# Mutating a minibinder against endoribonuclease YbeY

The surface this binder covers on Anaerolineaceae endoribonuclease YbeY is mostly one loop, bordered by strands and a helix. It mixes hydrophobic side chains with hydrogen-bonding groups.

Target sequence: MIEIMIPSTFKTKMHEKLFKNRAISAYHYLDLDKNVVTVKICADDEMRSLNKTYRGIDQSTDVLSFNLDFTEPQSDKSYLGDIVISLPTAQIQADEHHQPLENEMIYLLIHGLLHLMGYDHQTVDQEQEMAALQEKIFNQVIEKEHE

Starting binder, 94 residues: QKKVSDETIDKWFEKLKEIAKEVVEKGLDPNGDFDFSGFDFSGVSPKQKFKFIRMFEIYIPFLVKALKLDKEARKEELEKLKEELKENVKKLLQ

This is the structural model for those sequences.
């Protein structure tokens, strides 16, 4: 199950239904059915606080992912982790990339999902593999919504 | 190599039960924000502390459900949750 938490103050600033549908598509493409993932949309002040706590960096960022890897109580599902996306930072990046916000948001979510699954970009080979898969999923998800 | 004793986990579980009791008594949202500042996280890293707090937040709704059971079922369910917590603590420390 993928749960998406969007504060009410952000529901008018993004296409909530499109983002949720695209998130579900990416989740299923990656075969995560036995995994619980939580996605939260937040402001930069919350993101800065999380990044300080988790990485020791007192700065906001676009996306954080937190592997938890424990068994959900009274279930056979694994709680894989959390993904947090800053809407203000995503908007700035979308403008810089000349992309709709909705495309930037799902691109960041796919990046977070791949990190939760153990993909990394510490080496050139890992970076190329992760980037190629991220682009493939992104294109699949975007193409599906136009149909 | 960080280690969390069974005594510490037992104390964590008792504090989680107290939070869940307050949720039941005051009709609070089981998925709300809770204060974990009274928990002893000495000997764990800030990253591990964050993971434990996230796990505790996920446990609160299950503890609330258990507290609403009849006395004998409640005791059995709380013991199951406690043993599951111990196993999950081991997973998070790996």
């Amino acid at each position: 199950m993928i749960e998406i938490m969007i504060p009410s103050t952000f529901k008018t600033k993004m296409h909530e239904k499109l983002f949720k549908n695209r998130a579900i598509s990416a989740y299923h493409y990656l075969d995560l059915d036995k995994n619980v993932v939580t996605v939260k949309i937040c402001a930069d002040d919350e993101m800065r606080s999380l990044n300080k706590t988790y990485r020791g960096i007192d700065q906001s960022t676009d996306v954080l992912s937190f592997n938890l890897d424990f068994t959900e109580p009274q279930s056979d599902k694994s709680y894989l982790g959390d993904i947090v996306i800053s809407l203000p930072t995503a908007q700035i990046q979308a403008d810089e990339h000349h992309q709709p916000l909705e495309n930037e948001m799902i691109y960041l979510l796919i990046h977070g999902l791949l990190h939760l699954m153990g993909y990394d970009h510490q080496t050139v080979d890992q970076e190329q593999e992760m980037a190629a898969l991220q682009e493939k999923i992104f294109n699949q998800v975007i193409e599906k919504e136009h149909e | 190599q960080k280690k969390v004793s069974d005594e510490t986990i037992d104390k964590w579980f008792e504090k989680l039960k107290e939070i869940a009791k307050e949720v039941v008594e005051k009709g609070l949202d089981p998925n709300g924000d809770f204060d974990f500042s009274g928990f002893d996280f000495s000997g764990v890293s800030p990253k591990q502390k964050f993971k434990f707090i996230r796990m505790f937040e996920i446990y609160i709704p299950f503890l609330v459900k258990a507290l609403k059971l009849d006395k004998e079922a409640r005791k059995e369910e709380l013991e199951k949750l406690k043993e599951e917590l111990k196993e999950n603590v081991k997973k998070l420390l790996q």

The binder's second helix lies against target L68, F70, P73 and Y79 and extends to L50, Y54, F66 and D82. Its third helix meets the same loop, notably at T71 and Q74.

All structures and binding outcomes here are computed, not measured. Each mutant is made from the running best, initially the starting binder, and compared with it. Mutations always refer to binder residues.

## I19M+K47E

Is I19M+K47E harmful or helpful?

Result: Neither, by prediction. Position 19, in the first helix, stays clear of the target. In the second helix, E47 rests against target Y54 as K47 does, suggesting that charge matters little there. Neither mutation is kept.

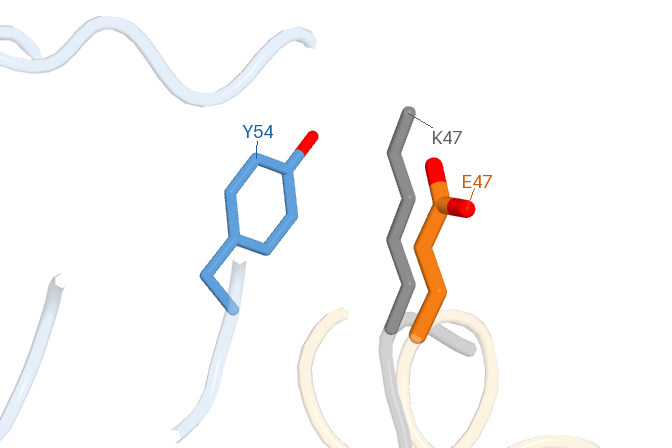
K47E beside target Y54, with the old side chain gray, the new one orange and target residues blue. Here and below, any dashes link polar atoms that lie close in one sampled model; some don't hold up in repeat predictions, and the text doesn't count them.

## K51T

Suppose K51T is swapped in. Would that upgrade binding?

Result: No, a predicted wash, and it is dropped. Threonine keeps this second-helix position against target L68 but lacks lysine's hydrogen bond to the target N67 backbone, which seems dispensable. Binder N88 gains packing on target T71, while binder L92 leaves target L68.

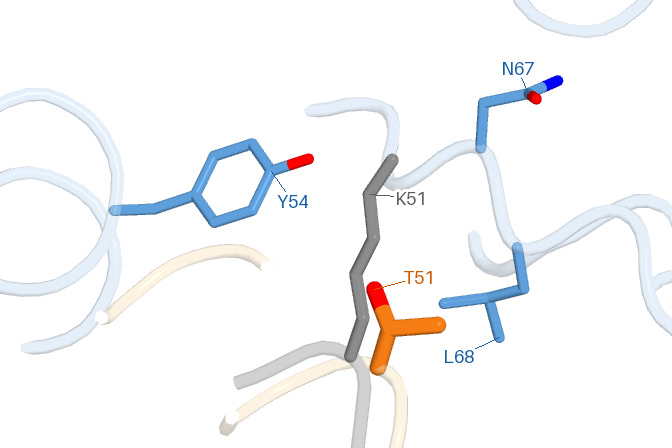
K51T with target Y54, N67 and L68.

## N88F

Weaker or stronger: the binder with N88F?

Result: Weaker, as modelled, so N88 stays. This third-helix asparagine lies against target F70 and hydrogen-bonds to the target T71 backbone. Phenylalanine is bulkier and cannot make that bond, though the mutant's placement is too uncertain to confirm either cause.

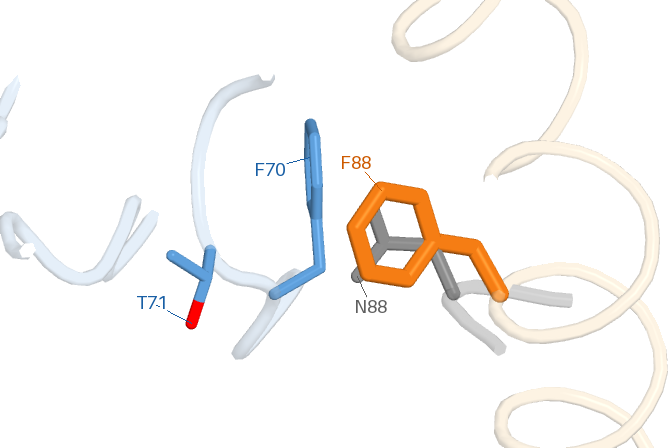
N88F with target F70 and T71.

## M55N

Does M55N reduce affinity for the target?

Result: Yes, predicted affinity falls sharply. M55, in the second helix, presses against target F70. Short, polar asparagine is probably a poor partner for that ring, although no reliable bound structure emerges. M55 is retained.

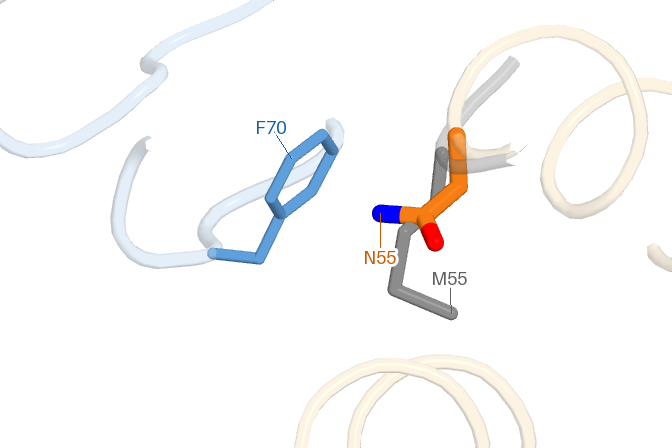
M55N beside target F70.

## F62Y+E77L

Would F62Y+E77L be a step backward?

Result: No, a predicted step forward, and the pair becomes the running best. In the second helix, Y62 keeps phenylalanine's contacts with target P73 and Q74 and adds a hydrogen bond to target E72, which its hydroxyl makes possible. In the third, L77 trades glutamate's hydrogen bond to target Q74 for packing, and binder E84 now also nestles against Q74. This mutant alone cannot divide the credit.

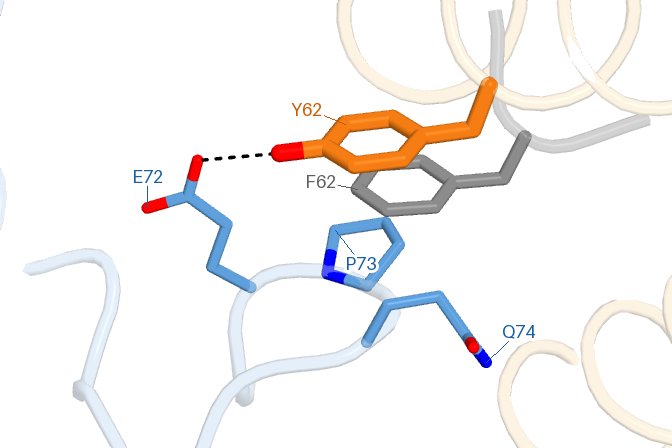
F62Y with target E72, P73 and Q74.

## E7K

Consider E7K. Does it raise, lower or preserve binding?

Result: Preserves it, in the prediction. Neither side chain at this first-helix position has lasting contact with the target, which may be why reversing the charge does so little. E7 stays.

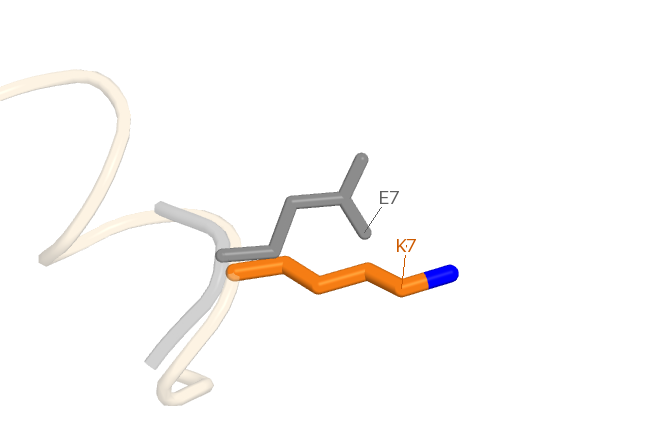
E7K, with no target residue near enough to draw.

## Y59I+L92M

Is Y59I+L92M harmful or helpful?

Result: Very harmful to predicted binding, and both are discarded. Y59, in the second helix, sits against target P73, whereas I59 only grazes it. Third-helix position 92 swaps a faint contact with target F70 for one with L68. Binder L81 and E84 also stop packing against target Q74. Losing the ring against proline is a plausible cause, but is not isolated here.

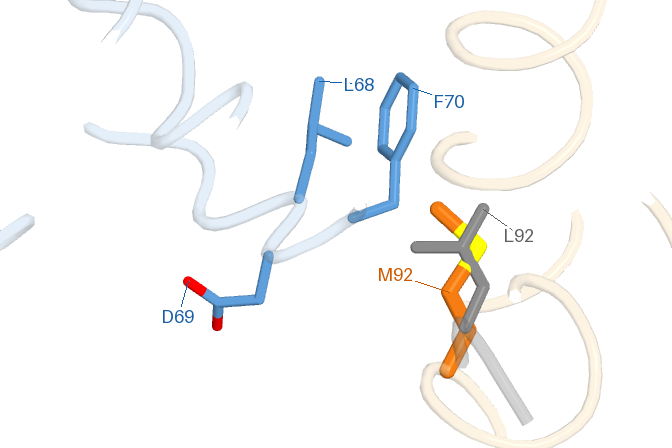
L92M with target L68, D69 and F70.

## K47E+M55E

Suppose K47E+M55E is introduced. Would that be an upgrade?

Result: No, a steep predicted downgrade, and neither is kept. K47 and M55 lie against target Y54 and F70 respectively; the mutant cannot be placed reliably. Since K47E is tolerated alongside I19M, suspicion falls on M55E, which puts a charge where a hydrophobic side chain meets a ring.

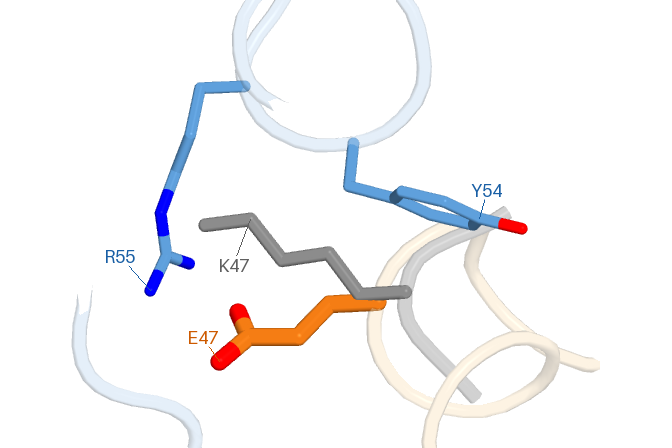
K47E with target Y54 and R55.

## N31K

Weaker or stronger: the binder with N31K?

Result: Stronger, as computed, making this the running best. N31, in a binder loop, has no lasting target contact. The longer, positive lysine forms a salt bridge with E3 on a target strand, which likely explains the gain.

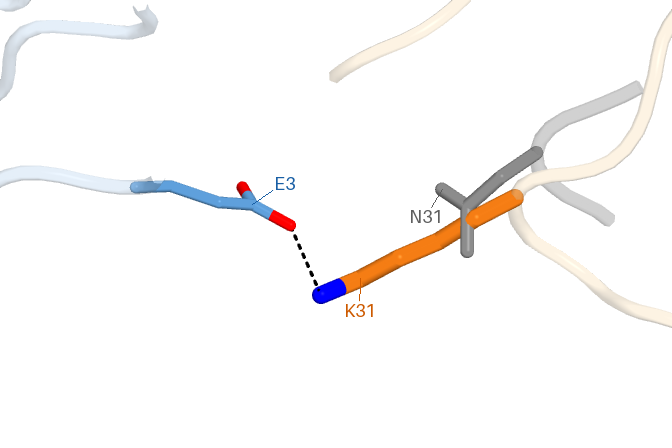
N31K beside target E3.

## Y59Q

Does Y59Q reduce affinity?

Result: Yes, modelled affinity drops steeply, so Y59 stays. Glutamine only brushes target P73, and binder I58 loses its own contact with that proline. Aromatic rings stack well on proline, and a flexible amide seems a poor substitute.

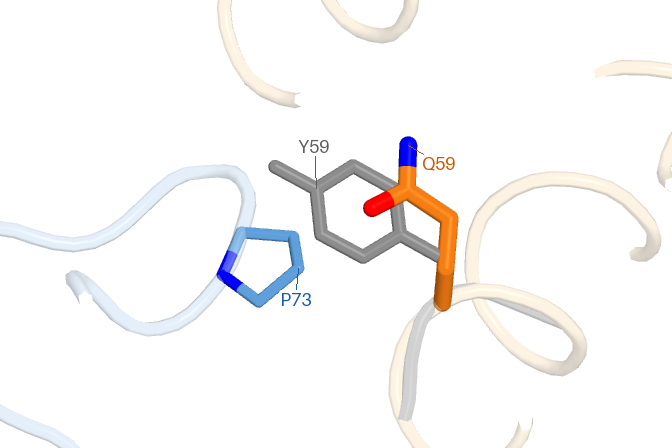
Y59Q beside target P73.

## I58M+Y59W

Would I58M+Y59W be a step backward?

Result: Yes, predicted binding worsens greatly, and the pair is dropped. In the second helix, M58 keeps isoleucine's contacts with target F70, P73 and Y79. W59 touches target F70 as well as P73, and binder K91 gains a hydrogen bond to the target D69 backbone. However, binder Y62 loses target E72, and binder L81 loses target Q74. Extra bulk may be displacing these neighbors.

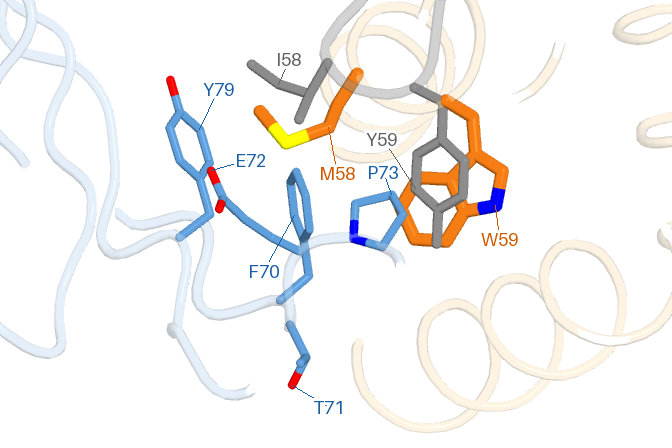
I58M+Y59W with target F70, T71, E72, P73 and Y79.

## L77E

Consider L77E. Does it raise, lower or preserve binding?

Result: Lowers it greatly, by prediction, so L77 remains. Restoring glutamate brings back its hydrogen bond to target Q74, but binder E84 loses a bond to Q74 and binder I58 leaves target P73. Leucine therefore matters in its own right, apparently because packing against this glutamine supports the surrounding contacts.

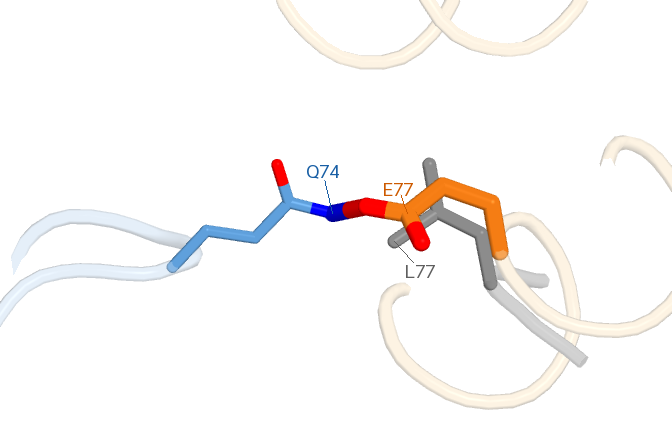
L77E beside target Q74.

## K47A+K51R

Is K47A+K51R harmful or helpful?

Result: Harmful, as modelled, and neither is kept. A47 no longer reaches target Y54. R51 still lies against target L68, but its backbone hydrogen bond moves from target N67 to L68. Binder L92 leaves L68, as it does without penalty in K51T. Either mutation could be responsible.

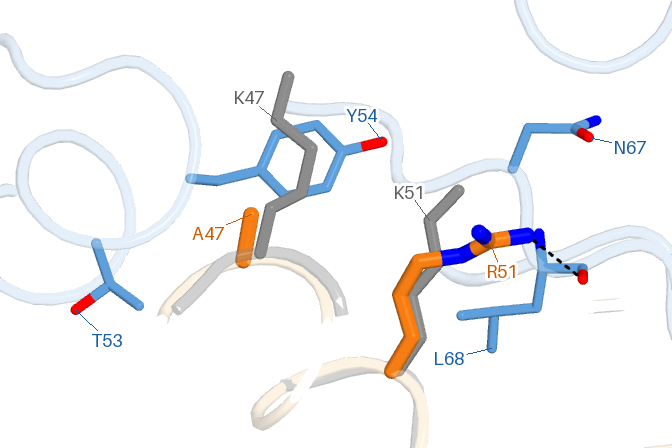
K47A+K51R with target T53, Y54, N67 and L68.

## Y59W

Suppose Y59W is swapped in alone. Would that upgrade binding?

Result: No, a large predicted downgrade, so tyrosine stays. Tryptophan again adds target F70 to the P73 contact, while binder Y62 loses its hydrogen bond to target E72, and binder Y62 and L81 stop packing against target Q74. With isoleucine and glutamine also faring poorly, the position seems to need a ring of about tyrosine's size.

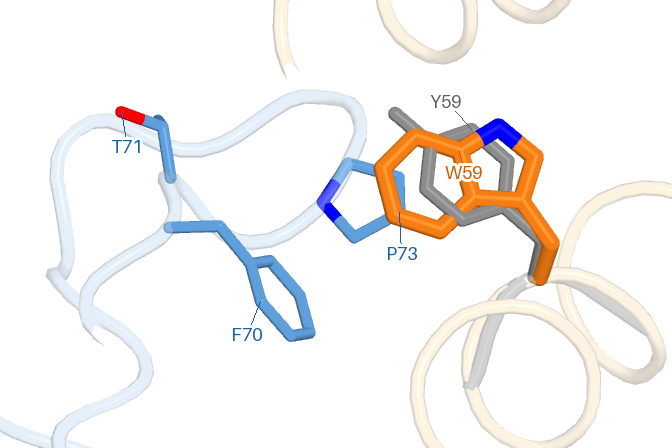
Y59W with target F70, T71 and P73.

## R54Q+E84I

Weaker or stronger: the binder with R54Q+E84I?

Result: Far weaker by prediction, with no trustworthy bound structure, and both are discarded. Second-helix R54 lies against target L68, hydrogen-bonds to Y79 and forms a salt bridge with D82. Third-helix E84 hydrogen-bonds to the backbone and side chain of target Q74. Glutamine cannot supply the salt bridge, nor isoleucine those bonds, so either loss could matter.

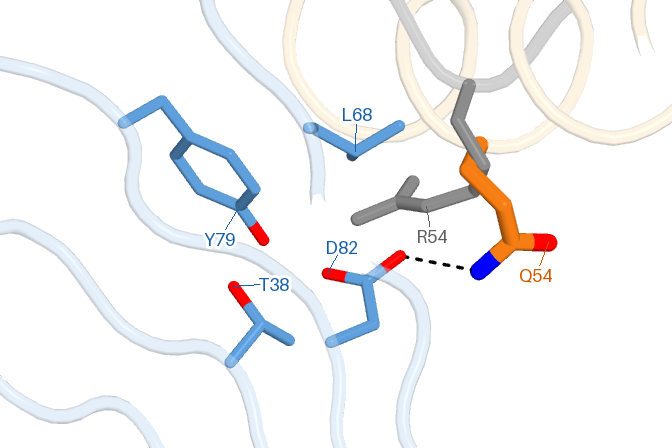
R54Q with target T38, L68, Y79 and D82.

## I58V

Does I58V reduce affinity?

Result: No, predicted affinity increases, and this becomes the running best. Valine, one carbon smaller, still touches target F70, P73 and Y79. Binder F50 gains contact with target Y54, while binder K51 loses its bond to the target N67 backbone. The helix may settle more comfortably, but the contacts do not clearly explain the gain.

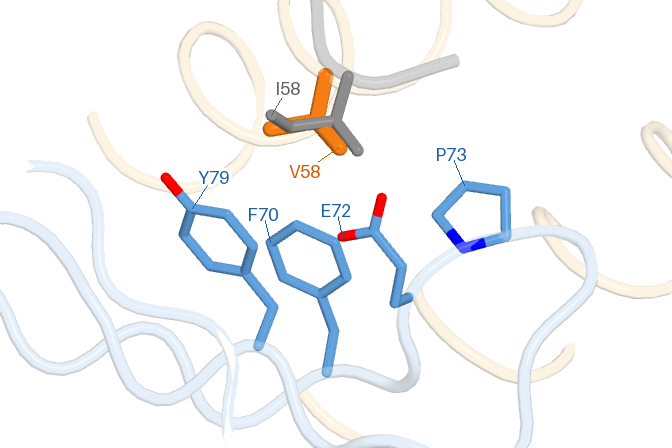
I58V with target F70, E72, P73 and Y79.

## K80T+E83K

Would K80T+E83K be a step backward?

Result: No, predicted binding stands still, and neither is kept. Both positions are on the third helix: 80 only skims target Q74 before and after, and 83 stays out of contact. Binder E84 stops packing against Q74 at no evident cost.

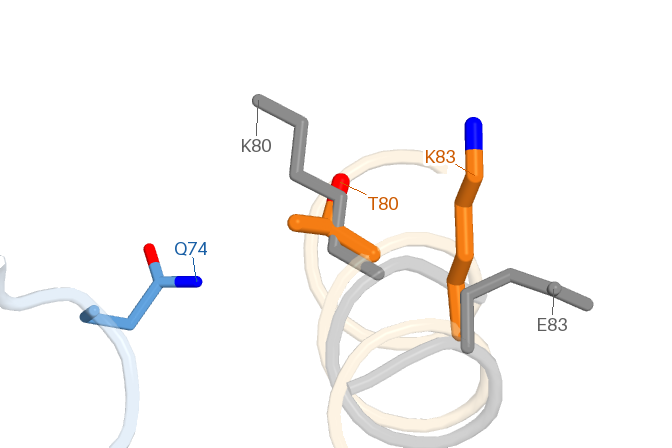
K80T+E83K near target Q74.

## The overall best design

The best design carries N31K+I58V+F62Y+E77L. It is predicted to bind far better than the starting binder, with a confidently modelled interface.

Final sequence: QKKVSDETIDKWFEKLKEIAKEVVEKGLDPKGDFDFSGFDFSGVSPKQKFKFIRMFEVYIPYLVKALKLDKEARKELLEKLKEELKENVKKLLQ

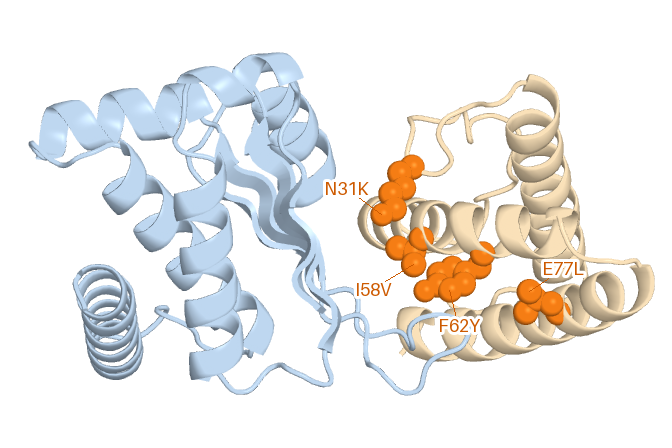
The final complex, with the target pale blue, the binder pale orange and side chains that differ from the start as orange spheres.

## What this target wants

The predictions favor closely fitted hydrophobic side chains along the target loop: binder M55 against F70, compact V58 against F70, P73 and Y79, binder Y59 against P73, and binder L77 against Q74. Binder F50, L81 and L92 add packing, though none is tested alone.

Around this core, they favor specific polar partners: binder K31 for target E3 and binder N88 for the target T71 backbone. Binder R54 with target D82, binder Y62 with target E72 and binder E84 with target Q74 also look worth preserving, although each is changed only in a pair.

They argue against polar replacements at binder position 55, smaller or larger substitutes for Y59, glutamate at 77 and a bulky ring at 88. Binder positions 7, 19, 80 and 83 appear tolerant. An added contact is not enough to improve predicted binding if neighboring contacts are lost with it.